# Mutating a minibinder against Sphingobacterium thioredoxin 1

Target, thioredoxin 1 from Sphingobacterium: MIFLDQKSDKPRFMQFTAAWCGPCRVLNPIVDNIKSQKPAEVDFMRIDVDTQSDIAEEFNIRGVPTIILLDKDGKISWRHTGLASEKEIINQIDSLL

Starting minibinder: MIAEVILDKDGNEENEVIRNGRTEIHYLFEGRLFVYLPEPQMAMKVRPKEARKILRIFRRLLQ

All structures and binding outcomes described here were computed predictions, not measurements.

## Design 1: Phe29→Arg/Met44→Lys

In the starting binder, Phe29 rested against target Ala19 and Trp20, while Met44 grazed target Trp20, Arg62 and Gly63. The predicted consequence of making both positively charged was a large loss of binding. No reliable pose emerged. Losing an aromatic contact or adding charge near target Arg62 could have been responsible. The starting sequence remained the working design.

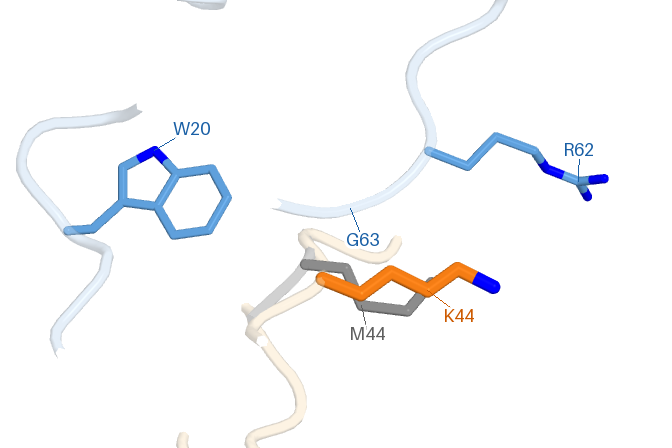
Met44→Lys beside target Trp20, Arg62 and Gly63, with the old side chain gray, the new one orange and target residues blue. Each close-up shows one of several predicted models, with close polar atoms joined by dashes; the text counts only contacts that most of the models share.

## Design 2: Pro40→Gly/Met44→Leu

Binder Pro40, in a loop, lightly touched target Thr81, Gly82 and Leu83, and Met44 lay on the following strand. Versus the working design, this variant was predicted to be a much weaker binder. Its placement was uncertain. Glycine may have loosened the loop, though the leucine's effect could not be separated.

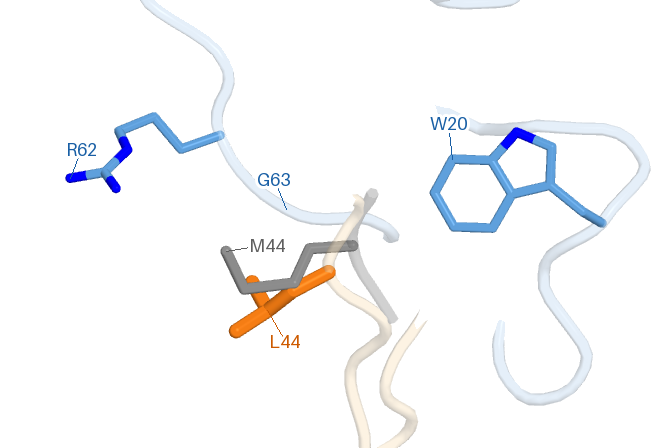
Met44→Leu near target Trp20, Arg62 and Gly63.

## Design 3: Pro40→Ser/Ala43→Ile

The loop proline changed along with binder Ala43, which nestled against target Trp20 and Cys21 and shared a backbone hydrogen bond with target Val64. For modelled binding, the pair was very harmful and left no convincing pose. A branched isoleucine probably crowded the space alanine fitted, although the serine may also have contributed.

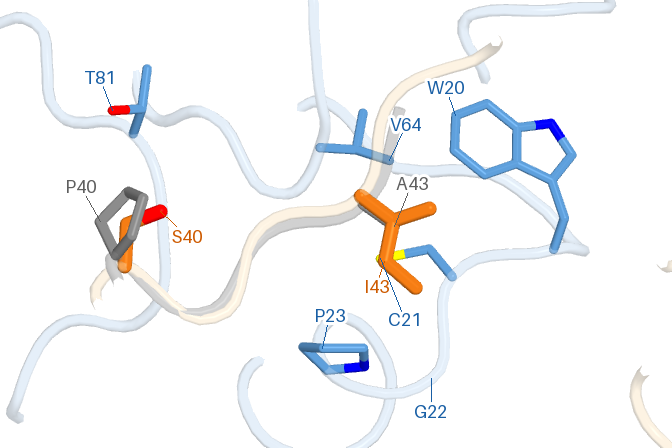
Ala43→Ile and Pro40→Ser with target Trp20, Cys21, Pro23, Val64 and Thr81.

## Design 4: Met42→Ser/Lys45→Arg

Binder Met42 lay against target Thr81, while Lys45 leaned on target Trp20 and formed a salt bridge with target Asp50. These mutations hindered predicted binding. Ser42 made only glancing contacts. Arg45 kept the salt bridge and added a backbone hydrogen bond to target Arg62, but left Trp20. Binder Gln41 gained contact with target Pro23, yet the lost packing apparently mattered more.

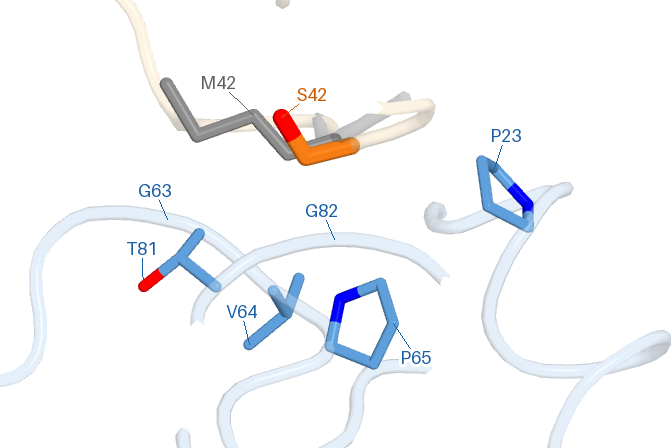
Met42→Ser among target Pro23, Val64, Pro65, Thr81 and Gly82.

## Design 5: Phe34→Tyr/Met44→Leu

Binder Phe34 sat against target Trp20, which Met44 only brushed. The computed effect of this pair was essentially no difference. Both new residues kept the old contacts, although binder Met42 slipped off target Thr81. Leucine's tolerance here cast suspicion on the glycine in design 2.

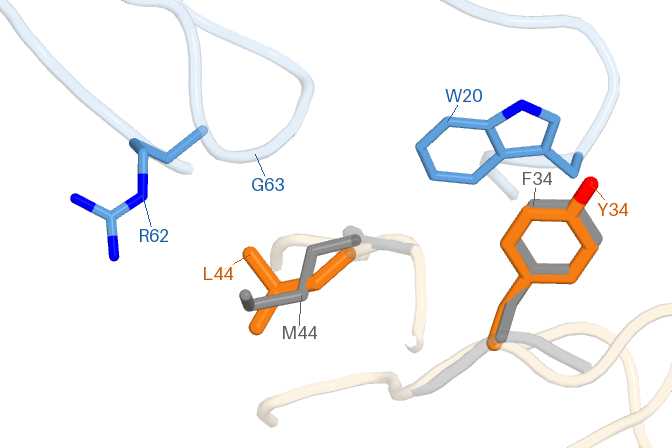
Met44→Leu and Phe34→Tyr with target Trp20, Arg62 and Gly63.

## Design 6: Glu14→Gln/Leu62→Ala

Neither Glu14, on the binder's second strand, nor Leu62, in its helix, consistently touched the target. Versus the working design, the variant was predicted to be the stronger binder. The new residues also stayed clear of the target, so contacts did not explain the gain. Both mutations were carried forward.

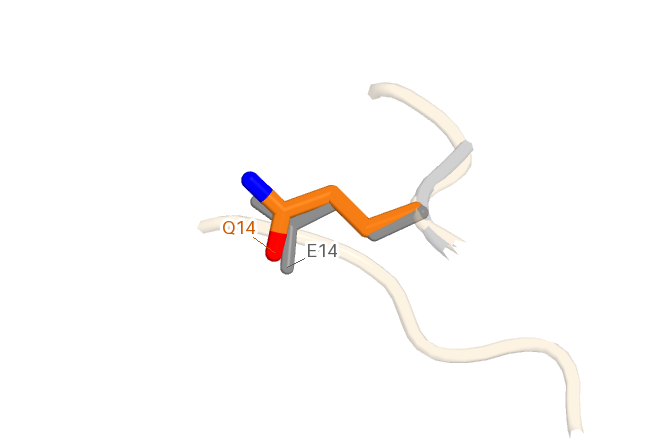
Glu14→Gln, with no target residue near enough to draw.

## Design 7: Pro40→Phe

In the new working design, Pro40 rested on target Gly82 and shared a backbone hydrogen bond with target Leu83. For predicted binding, phenylalanine was inconsequential. It only skimmed that loop, binder Gln41 lost its hydrogen bond to Leu83, and Ala43 left target Cys21. Binder Met1 perhaps compensated by settling against target Trp20, Cys21 and Gly22. Proline was retained.

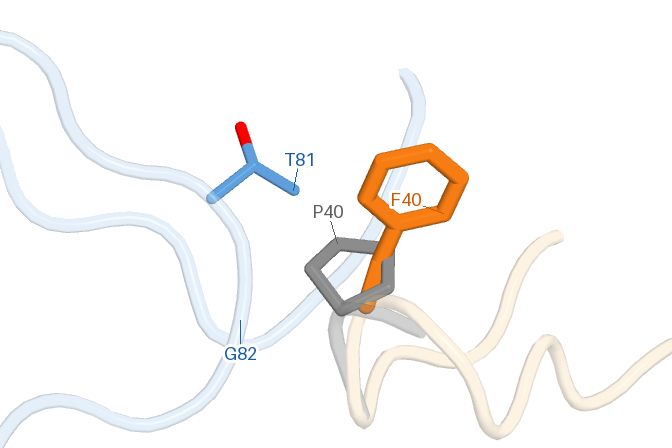
Pro40→Phe beside target Thr81 and Gly82.

## Design 8: Tyr36→His/Met42→Ile

Binder Tyr36 covered target Pro23, and Met42 met target Thr81. The mutations severely hindered modelled binding, and no dependable pose remained. Histidine offers a smaller, more polar ring, and isoleucine branches close to the backbone, so either could have spoiled the fit.

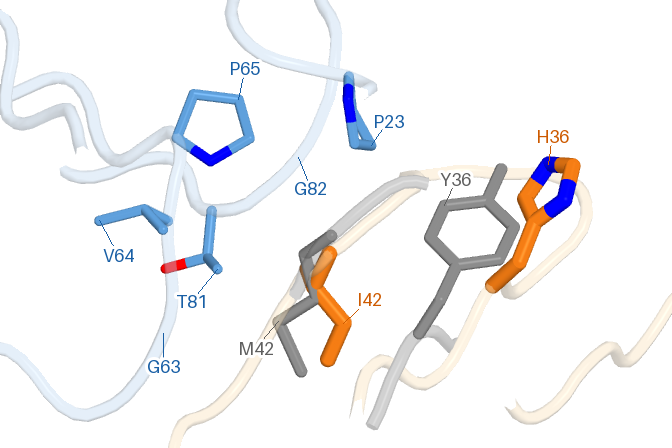
Met42→Ile and Tyr36→His with target Pro23, Val64, Pro65 and Thr81.

## Design 9: Gln41→His/Met42→Tyr

Binder Gln41 engaged target Leu83 through packing and a backbone hydrogen bond, next to the contact between Met42 and target Thr81. The predicted consequence of placing rings at both positions was a large loss. The binder could not be placed confidently, possibly because the bulkier strand no longer fitted against the target.

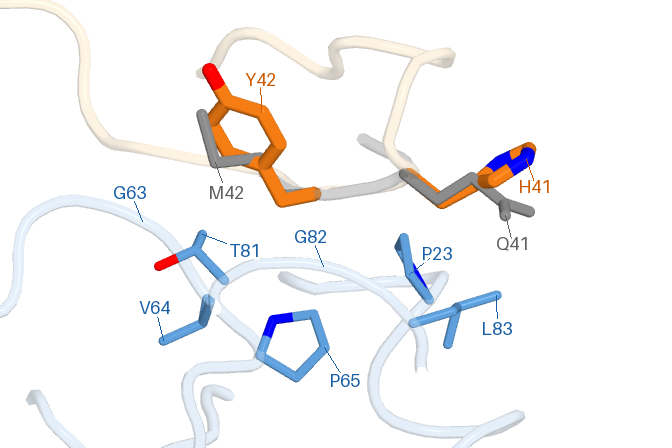
Met42→Tyr and Gln41→His with target Pro23, Pro65, Thr81 and Leu83.

## Design 10: Glu13→Lys/His26→Tyr

Glu13 and His26, on the binder's second and third strands, had no stable target contact. The variant was predicted to bind more strongly than the working design. Neither replacement engaged the target, but binder Met44 now packed against target Arg62, suggesting an indirect effect. Both mutations joined the working design.

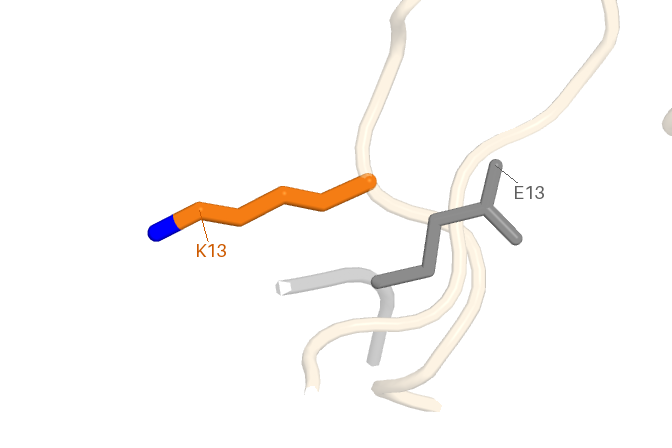
Glu13→Lys, with the old binder overlaid on the new pose and no target residue close enough to show.

## Design 11: Phe29→Met/Gln41→Leu

Binder Phe29 spanned target Ala19 and Trp20, while Gln41 lay against target Leu83. For computed binding, this pair was very harmful. Met29 kept Trp20 but lost Ala19. Leu41 retained its packing and made a backbone hydrogen bond with Leu83, and contacts appeared at target Arg62 and Gly63. These additions apparently could not offset the missing ring, the new leucine or both.

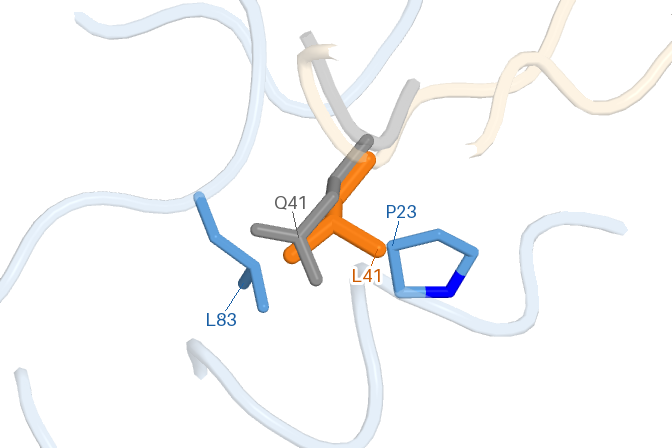
Gln41→Leu near target Pro23 and Leu83.

## Design 12: Tyr36→Asn

Tyr36, on the binder's fourth strand, lay over target Pro23. Asparagine greatly hindered predicted binding. It scarcely reached Pro23, and binder Pro40 lost its backbone hydrogen bond with target Leu83. Aromatic rings stack well on proline, so this single mutation suggested a need for a broad ring, consistent with design 8.

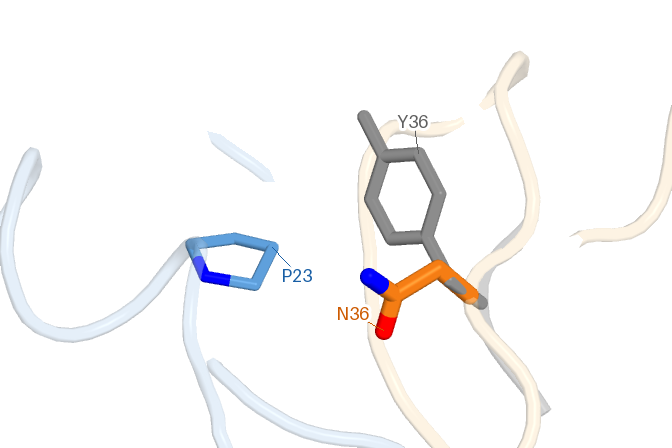
Tyr36→Asn beside target Pro23.

## Design 13: Phe34→Ala/Arg47→Tyr

Binder Phe34 flanked target Trp20, and the loop residue Arg47 sat near the like-charged target Arg62. The modelled consequence was a large loss of binding. Ala34 hardly reached Trp20, and Tyr47 found no lasting contact. Stripping hydrophobic cover from the tryptophan was the likelier cause, though it was not tested alone.

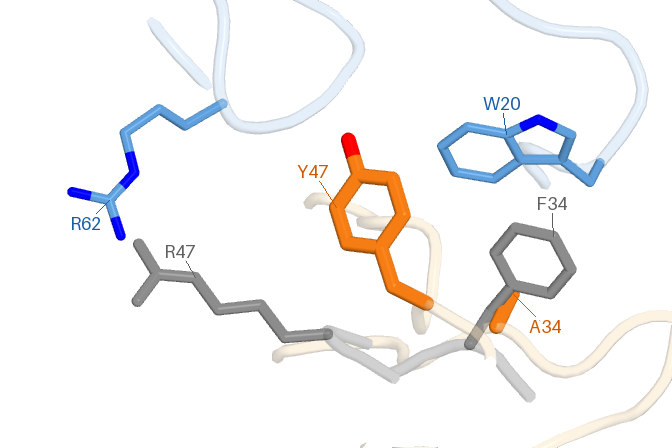
Phe34→Ala and Arg47→Tyr with target Trp20 and Arg62.

## Design 14: Arg47→Lys

Here binder Arg47, near target Arg62, changed alone and kept its charge. Versus the working design, the variant was predicted to be about as good a binder. Lys47 made no persistent target contact, suggesting that the nearby like charges had cost little. The mutation was not kept.

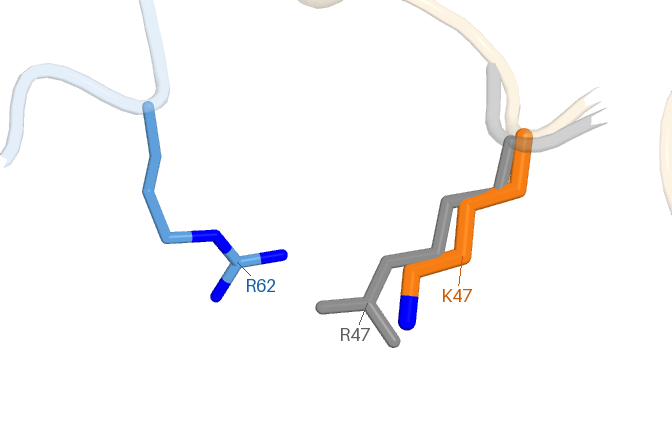
Arg47→Lys with target Arg62.

## Design 15: Gln41→Gly

This mutation removed the binder side chain lying against target Leu83. For expected binding, it was inconsequential. Gly41 formed a backbone hydrogen bond with Leu83, while binder Met44 lost its packing against target Arg62. The glutamine side chain seemed dispensable, but it stayed in the working design.

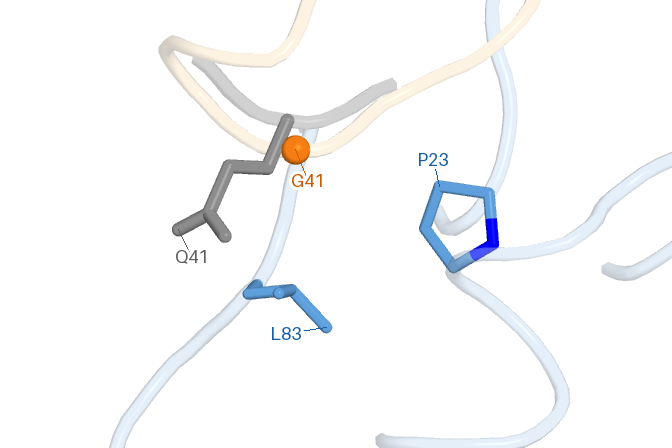
Gln41→Gly near target Pro23 and Leu83.

## Design 16: Phe34→Tyr/Gln41→Leu

Binder Phe34 and Gln41 contacted target Trp20 and Leu83, respectively. Together, the mutations hindered predicted binding. Both contacts survived and binder Met42 gained one with target Gly63, so the contacts offered no explanation. Tyr34 had been tolerated in design 5, whereas Leu41 had featured in design 11, making leucine the stronger suspect.

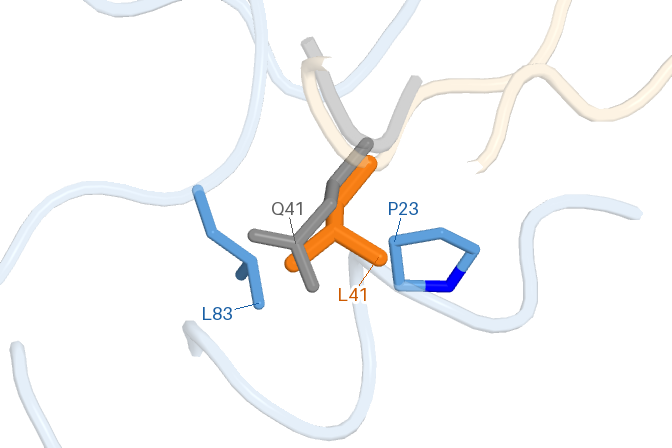
Gln41→Leu with target Pro23 and Leu83.

## Design 17: Asn15→Leu

Asn15, on the binder's second strand, made no regular contact with the target. The predicted consequence of leucine was a gain in binding. Leu15 made no such contact either. Leucine generally suits strands better than asparagine, so it may have steadied the fold. It entered the working design.

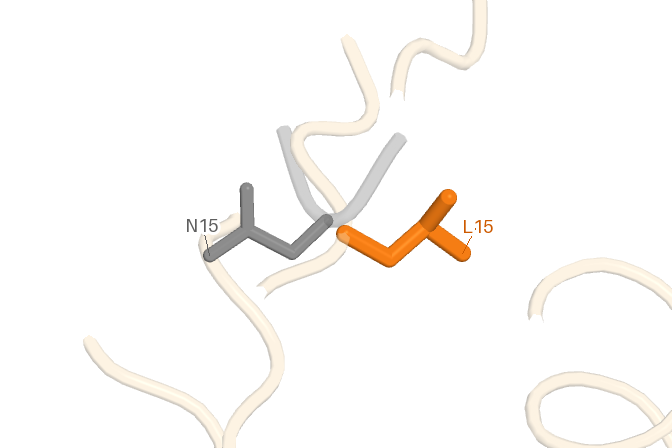
Asn15→Leu, with no target residue within drawing range.

## Design 18: Pro40→Phe/Phe58→Trp

Binder Pro40 shared a backbone hydrogen bond with target Leu83, while Phe58 sat in the helix without engaging the target. The variant was predicted to bind about as well as the working design. Phe40 lost that bond and binder Ala43 left target Cys21, so these contacts again seemed expendable. Neither mutation was adopted.

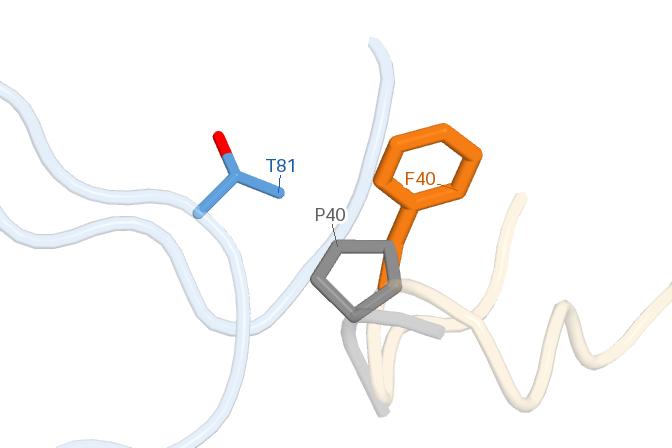
Pro40→Phe beside target Thr81.

## Design 19: Phe29→Ile/Met42→Glu

Binder Phe29 covered target Ala19 and Trp20, and Met42 touched target Thr81. For modelled binding, the pair was harmful and was dropped. Ile29 lost Ala19, Glu42 still reached Thr81, and binder Arg47 approached target Arg62. Reduced packing or the cost of partly burying a carboxylate could have explained the loss.

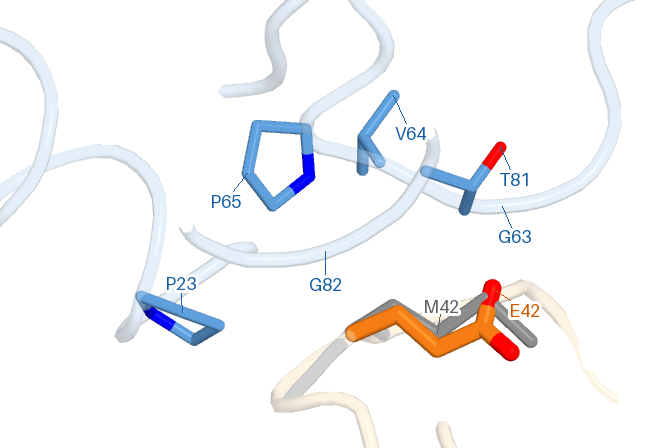
Met42→Glu among target Pro23, Gly63, Val64, Pro65, Thr81 and Gly82.

## The final design

The best design combined Glu13→Lys/Glu14→Gln/Asn15→Leu/His26→Tyr/Leu62→Ala. It had a confidently modelled interface and was predicted to bind far better than the start.

Final sequence: MIAEVILDKDGNKQLEVIRNGRTEIYYLFEGRLFVYLPEPQMAMKVRPKEARKILRIFRRLAQ

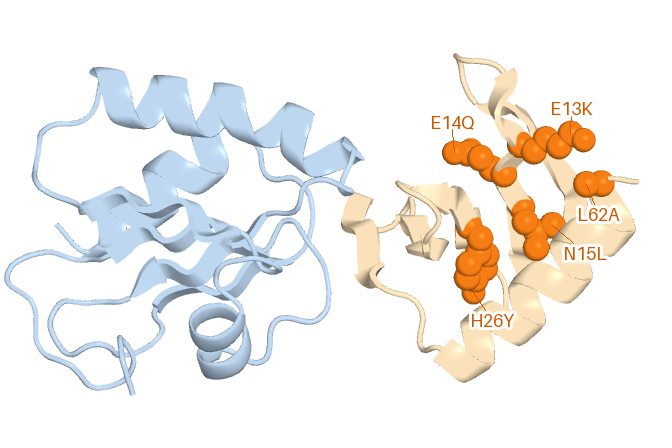
The final complex, with the target pale blue, the binder pale orange and side chains that differ from the start as orange spheres.

## What this target wants from a binder

The predictions favored surrounding target Trp20 with aromatic rings at binder positions 29 and 34, a small Ala43, and Lys45, which also paired with target Asp50. Binder Tyr27 hydrogen-bonded to the Trp20 backbone, and binder Ala43 and Pro40 made backbone hydrogen bonds with target Val64 and Leu83, respectively. The models also favored a broad ring at binder position 36 against target Pro23 and a flexible, hydrophobic Met42 against target Thr81. Of these side-chain preferences, only the one for Tyr36 was isolated by a single mutation.

Changes to avoid, by these predictions, were shrinking the rings at binder positions 34 and 36, replacing Phe29 or Met42, enlarging Ala43, and probably introducing Gly40 or Leu41. Binder positions 40, 41, 44 and 47 accepted some substitutions without benefit. Every predicted gain came from keeping the contact residues and mutating positions that had no steady contact with the target.